# Reshaping a minibinder against a DUF4180 protein

The target was a DUF4180 domain-containing protein from Bacteroidota.

Target sequence: MEIQFEFYENGETKVAELLSRTLIHSAAEMLDIMMGAYYQGASSLIIHQGHLSGSFFDLKTGVAGDILQKFSTYRMRLAIIGKFDNFSSKSLADFIRESNKFGRINFCGNIEEARLALSK

Starting minibinder sequence: MKISEKEFEELVERVLENVEEMSREEVERAVKAIRAYVRQHPSPRSMVRLAKVYSKLAEYDEYLDILQ

All structures and outcomes here were predicted by computer, and none was measured in an experiment.

## Helices 3 and 4 of the binder

Trial 1 made the replacement L67Y in helix 4, giving what was expected to be a weaker binder than the starting design. Tyr67 rested against the target's Thr73, as leucine had, but the binder shifted and its Ala51 lost a backbone hydrogen bond to the target's Ser72. The larger ring may have been hard to accommodate.

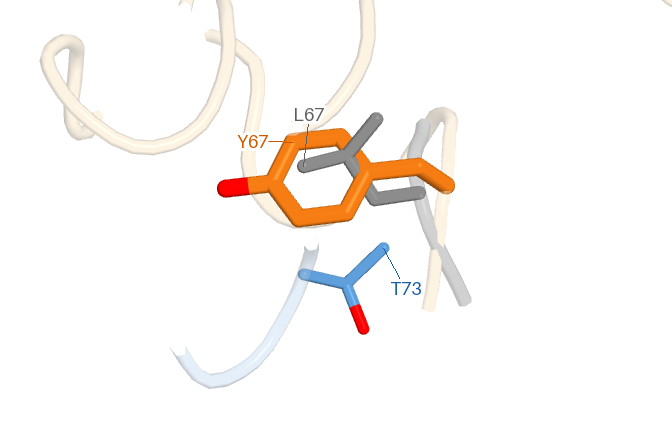
L67Y beside the target's Thr73, with the old side chain in gray, the new one in orange and target residues in blue. In every panel, a dashed line is a polar contact in that particular model; the description keeps to bonds found in a majority of the models.

Trial 2 introduced V48I in helix 3, and a stronger binder was expected. Valine had touched the target's Glu98 and Phe102; isoleucine kept both and reached Ser99, its extra carbon probably filling the space better. The Ala51 hydrogen bond disappeared here too, so it was evidently dispensable. This became the best design so far.

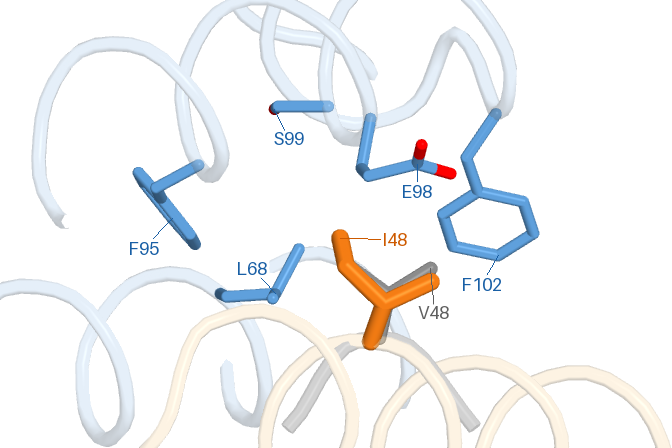
V48I with the target's Leu68, Phe95, Glu98, Ser99 and Phe102.

In trial 3, Y54H was expected to weaken binding relative to the best design so far. Tyrosine had lain against the target's Gln69, whereas histidine touched Ser72 and hydrogen-bonded to Thr73. That bond, and a new contact between the binder's Met47 and the target's Gly65, apparently did not make up for leaving Gln69.

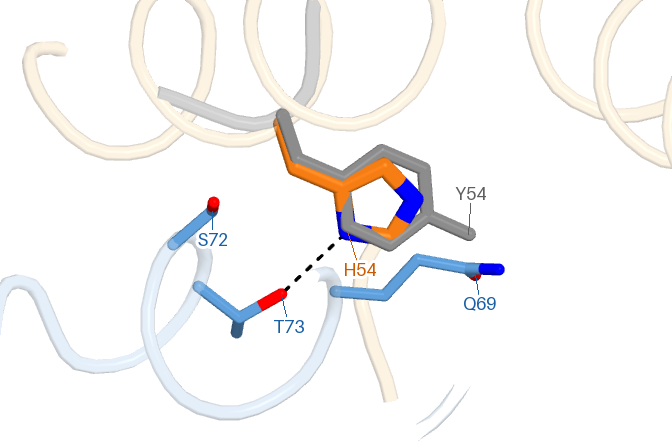
Y54H with the target's Gln69, Ser72 and Thr73.

With A51I, trial 4 produced what was expected to be a much weaker binder. Alanine had nestled against the target's Leu68 and Phe102. Isoleucine met Leu59 and Phe95 instead, with the binder docked differently, suggesting that the original site had no room for a branched side chain.

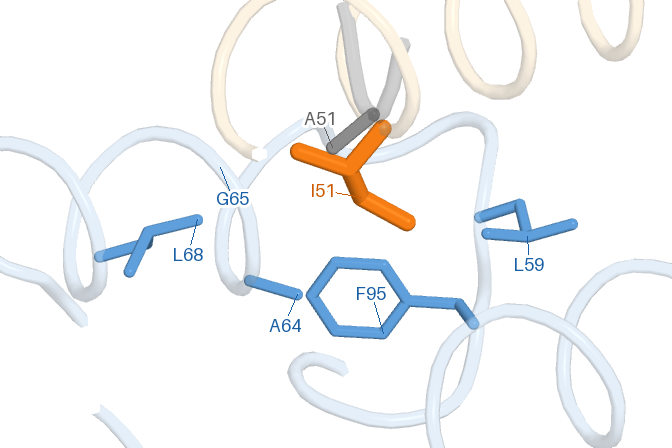
A51I with the target's Leu59, Leu68 and Phe95, the old binder laid onto the new pose.

## Around the target's Leu59, Phe95 and Gln69

Trial 5 combined M47F/Y54F/L64R, and the result was expected to be a stronger binder. Phe47 kept methionine's contacts with the target's Leu59 and Phe95 and added Gly65, whose lack of a side chain can let a ring lie close. Phe54 stayed on the target's Gln69. In helix 4, Leu64 had made no lasting contact, and Arg64 sat near the target's Arg75, a potentially repulsive pairing.

The binder's Pro42 also reached the target's Lys60, while Ile48 left Ser99. This trial could not apportion the credit, and all three replacements were carried forward in the best design so far.

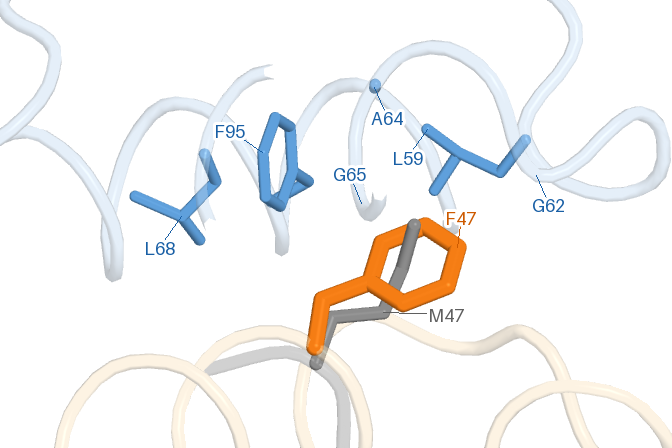
M47F with the target's Leu59, Gly65, Leu68 and Phe95.

Trial 6 tested R35Y/P44E/L50R, for which much weaker binding was expected. In helix 2, Arg35 had grazed the target's Gln69, and Tyr35 made no persistent contact. Pro44 had sat against the target's Leu59, Ser91, Asp94 and Phe95, but Glu44 hydrogen-bonded to Ser72 and formed a salt bridge with Arg104. Position 50 traded the target's Gln69 for a salt bridge with Glu98. These pairings belonged to a different binding pose, and no single replacement could be blamed.

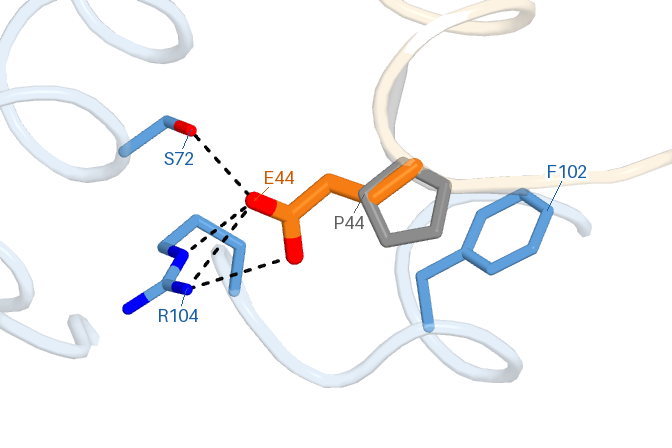
P44E with the target's Ser72, Phe102 and Arg104, the old binder laid onto the new pose.

L50V/A51V/L67F, in trial 7, was expected to make a far weaker binder. The original residues had touched the target's Gln69, its Leu68 and Phe102, and its Thr73, respectively. The variant could not be placed reliably, so its contacts were unknown. Crowding at position 51 would fit trial 4, but the other replacements may also have mattered.

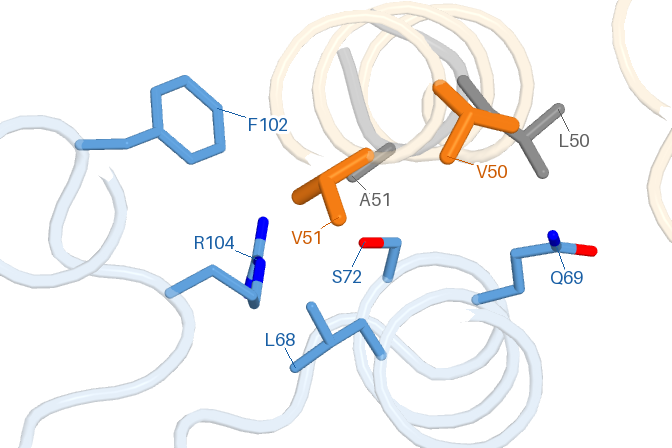
A51V and L50V with the target's Leu68, Gln69, Ser72 and Phe102.

Trial 8 brought together R39K/L50F/F54Y and was expected to yield a weaker binder. Neither residue at position 39 in helix 2 held a steady contact, and positions 50 and 54 both stayed on the target's Gln69. The binder's Ile48 regained the target's Ser99, while Ala58 lost Thr73. These small changes did not identify a cause.

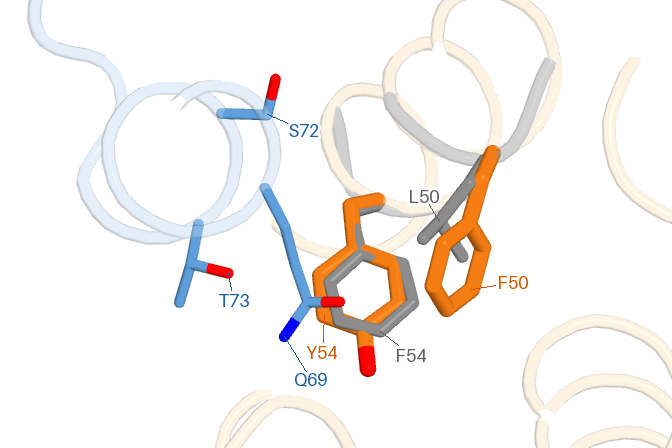
F54Y and L50F with the target's Gln69, Ser72 and Thr73.

A weaker binder was expected from F47L in trial 9. Leucine kept the target's Phe95 but lost Leu59 and Gly65, and the binder's Pro42 came away from Lys60. The smaller side chain seemed unable to span the patch that the ring had covered.

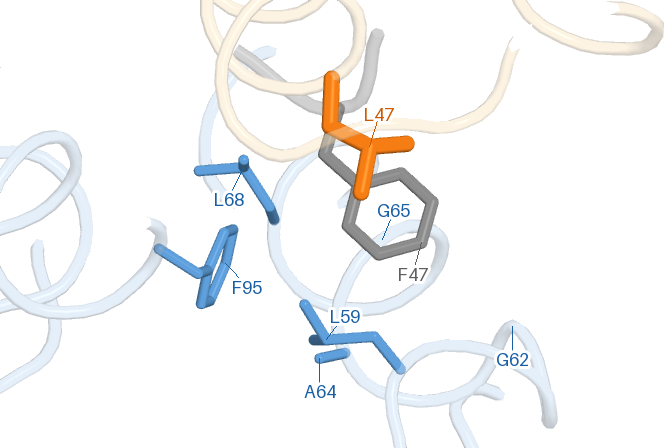
F47L with the target's Leu59, Gly65 and Phe95.

Trial 10 tried F47Y, which was also expected to weaken binding. Tyrosine kept the ring's contacts and added a hydrogen bond to the backbone of the target's Leu59. The binder's Ser55 gained a hydrogen bond to the target's Ser72, but Pro42 lost Lys60 and Leu50 lost Gln69. Making room for the hydroxyl may have disturbed the neighboring packing.

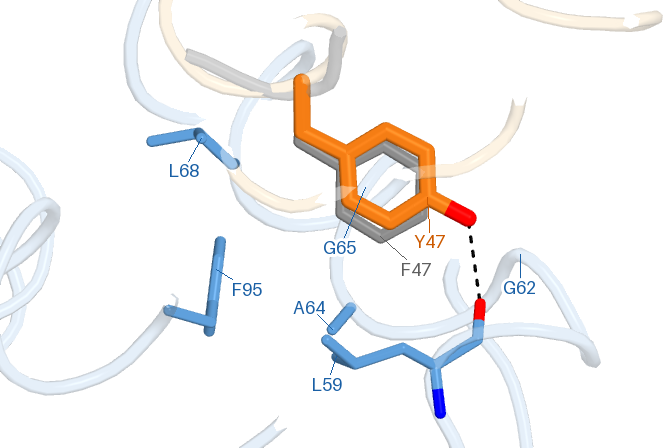
F47Y with the target's Leu59, Gly65 and Phe95.

In trial 11, F54Y alone gave what was expected to be a weaker binder. Either ring lay against the target's Gln69, but with tyrosine the binder's Ala58 again lost Thr73, perhaps through a small change in fit. This isolated a preference for Phe54 and could account for trial 8. The contact between the binder's Ile48 and the target's Ser99 returned in trials 8 to 11, so it was a poor guide to outcome.

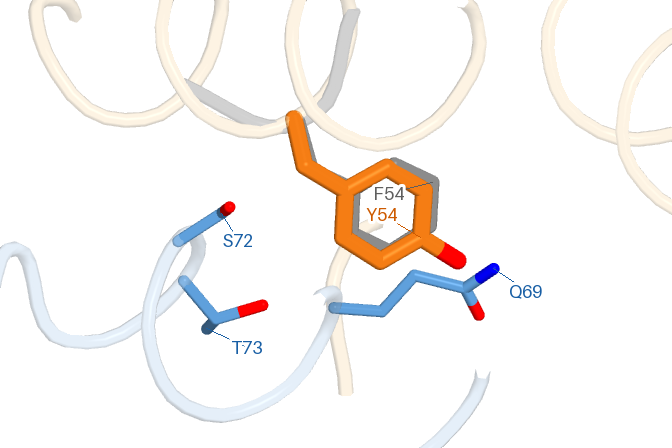
F54Y with the target's Gln69, Ser72 and Thr73.

Trial 12 made F47I/K52F/F54Q, and the design was expected to be a much weaker binder. Ile47 lost the target's Leu59 and only brushed Gly65, Leu68 and Phe95, while Gln54 merely skimmed Gln69, Ser72 and Thr73. Phe52 touched the target's Phe102, as lysine had. The binder's Ile48 picked up the target's Phe95 and Ser99, and Pro42 lost Lys60. Removing both rings was a plausible cause, though the effects were not separated.

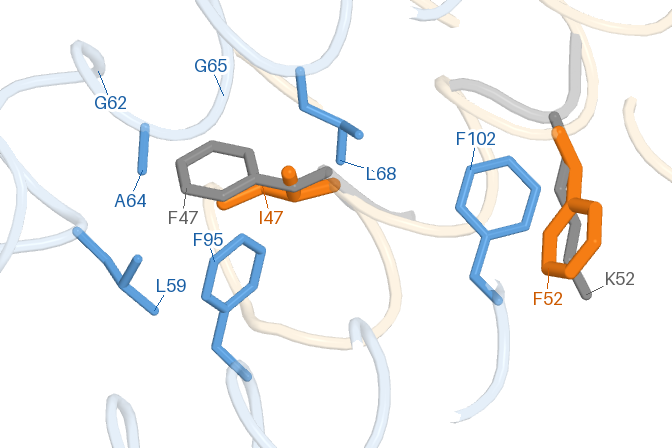
F47I and K52F with the target's Leu59, Gly65, Leu68, Phe95 and Phe102.

## The target's polar side chains

Trial 13 placed A58R in helix 3, with weaker binding expected. Arginine kept alanine's contacts with the target's Thr73 and Arg75 and hydrogen-bonded to the Thr73 backbone. However, it brought a positive charge close to Arg75, and the binder's Leu67 lost Thr73. Repulsion and crowding may have outweighed the new bond.

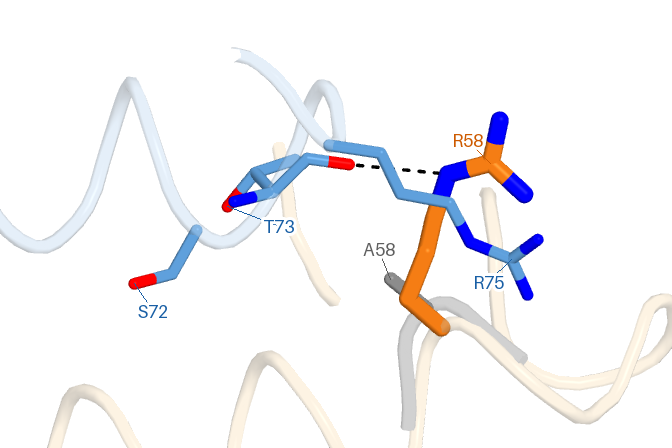
A58R with the target's Ser72, Thr73 and Arg75.

From L50R alone, trial 14 obtained what was expected to be a stronger binder. Leucine had simply leaned on the target's Gln69. Arginine kept that packing, hydrogen-bonded to Gln69 and the Gly65 backbone, and formed a salt bridge with Asp66. Its long stem and charged tip appeared well matched to this polar site, a benefit hidden in the combination of trial 6. Arg50 joined the best design so far.

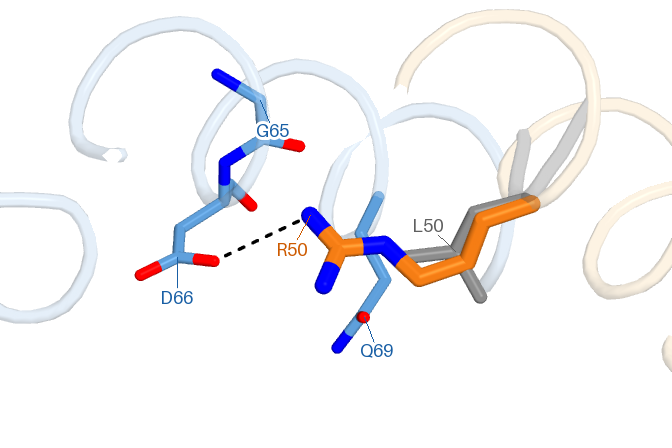
L50R with the target's Gly65, Asp66 and Gln69.

Trial 15, I48T/R50K/L67D, was expected to give a far weaker binder. Thr48 kept the target's Phe102 but lost Glu98. Lys50 held the target's Asp66 and Gln69 but lacked the bond to Gly65. Asp67 went beyond leucine's packing on the target's Thr73, hydrogen-bonding to it, Gln69 and Lys70 and forming a salt bridge with Lys70.

Elsewhere, the binder's Ala58 gained a backbone hydrogen bond with the target's Arg75, while Gln68 lost its bond to Tyr74. Polar groups pay a price for shedding water, which may explain why the new bonds did not compensate, but no replacement was isolated.

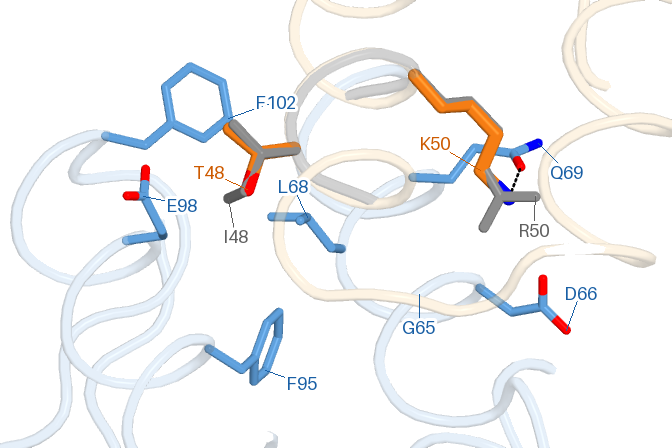
R50K and I48T with the target's Gly65, Asp66, Gln69, Glu98 and Phe102.

After S55A in trial 16, the design was expected to bind about as well as the best design so far. Serine had hydrogen-bonded to the target's Arg104, whereas alanine only lightly touched Ser72, Arg75 and Arg104. The binder's Gln68 also lost its bond to the target's Tyr74. Neither bond seemed to contribute much, and Ser55 stayed.

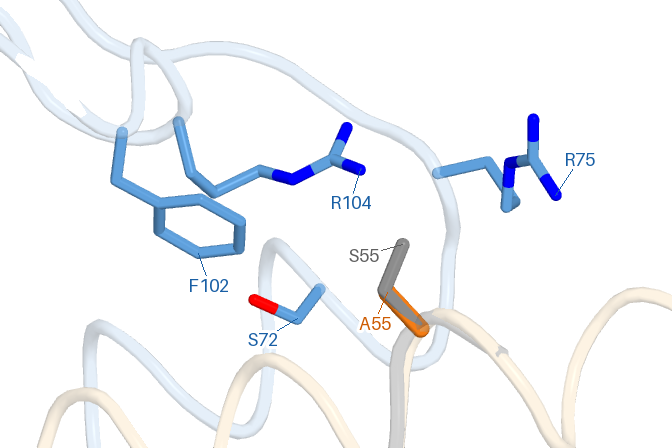
S55A with the target's Ser72, Arg75 and Arg104.

## The approach to helix 3

Trial 17 put P42L in the loop before helix 3 and left expected binding essentially unchanged. Leucine touched the target's Lys60 just as proline had, suggesting that either nonpolar side chain could serve. Pro42 was retained.

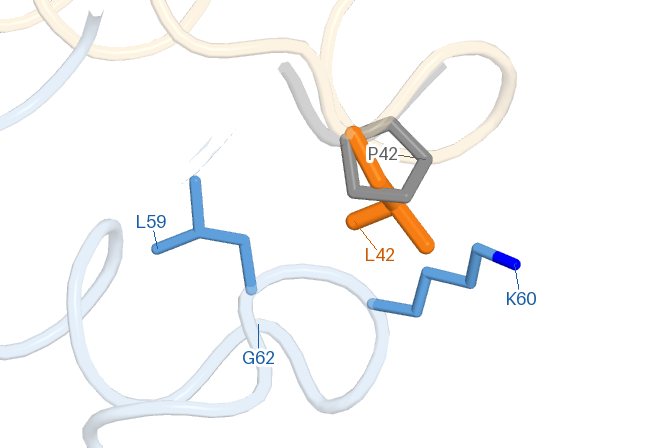
P42L with the target's Leu59, Lys60 and Gly62.

For P44A in trial 18, the expectation was a binder of similar strength. Alanine kept the target's Asp94 and Phe95 but lost Leu59 and Ser91, so those latter contacts apparently added little. Pro44 was retained.

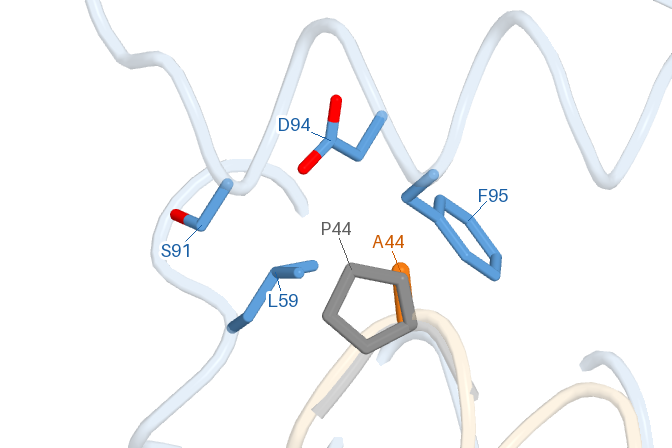
P44A with the target's Leu59, Ser91, Asp94 and Phe95.

## What this target wants from a binder

The best design overall came from trial 14 and carried M47F/V48I/L50R/Y54F/L64R. It had a confidently predicted interface and was expected to be a much stronger binder than the starting design.

Final sequence: MKISEKEFEELVERVLENVEEMSREEVERAVKAIRAYVRQHPSPRSFIRRAKVFSKLAEYDEYRDILQ

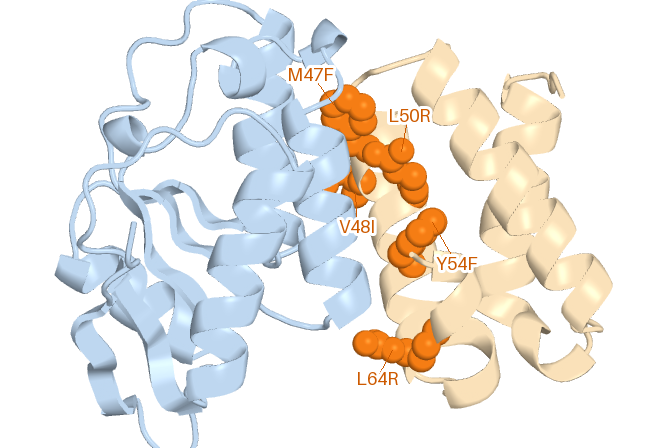
The final complex, with the target in pale blue, the binder in pale orange and side chains that differ from the start as orange spheres.

The predictions favored an interface carried by the binder's helix 3. They preferred phenylalanine at 47, across the target's Leu59, Gly65 and Phe95, and isoleucine at 48, against Glu98 and Phe102. A small alanine suited position 51, beside the target's Leu68 and Phe102. Around the target's Gln69, they favored phenylalanine at 54 and an arginine at 50 that also reached Asp66 and the Gly65 backbone. Binder positions 42, 44 and 55 tolerated the replacements tried, and the value of Arg64 remained unresolved.

The predictions disfavored leucine or tyrosine at binder position 47, histidine or tyrosine at 54, bulk at 51, tyrosine at 67, and arginine at 58 beside the target's Arg75. Extra hydrogen bonds and salt bridges were favored when they added to the existing packing, and generally not when they displaced it.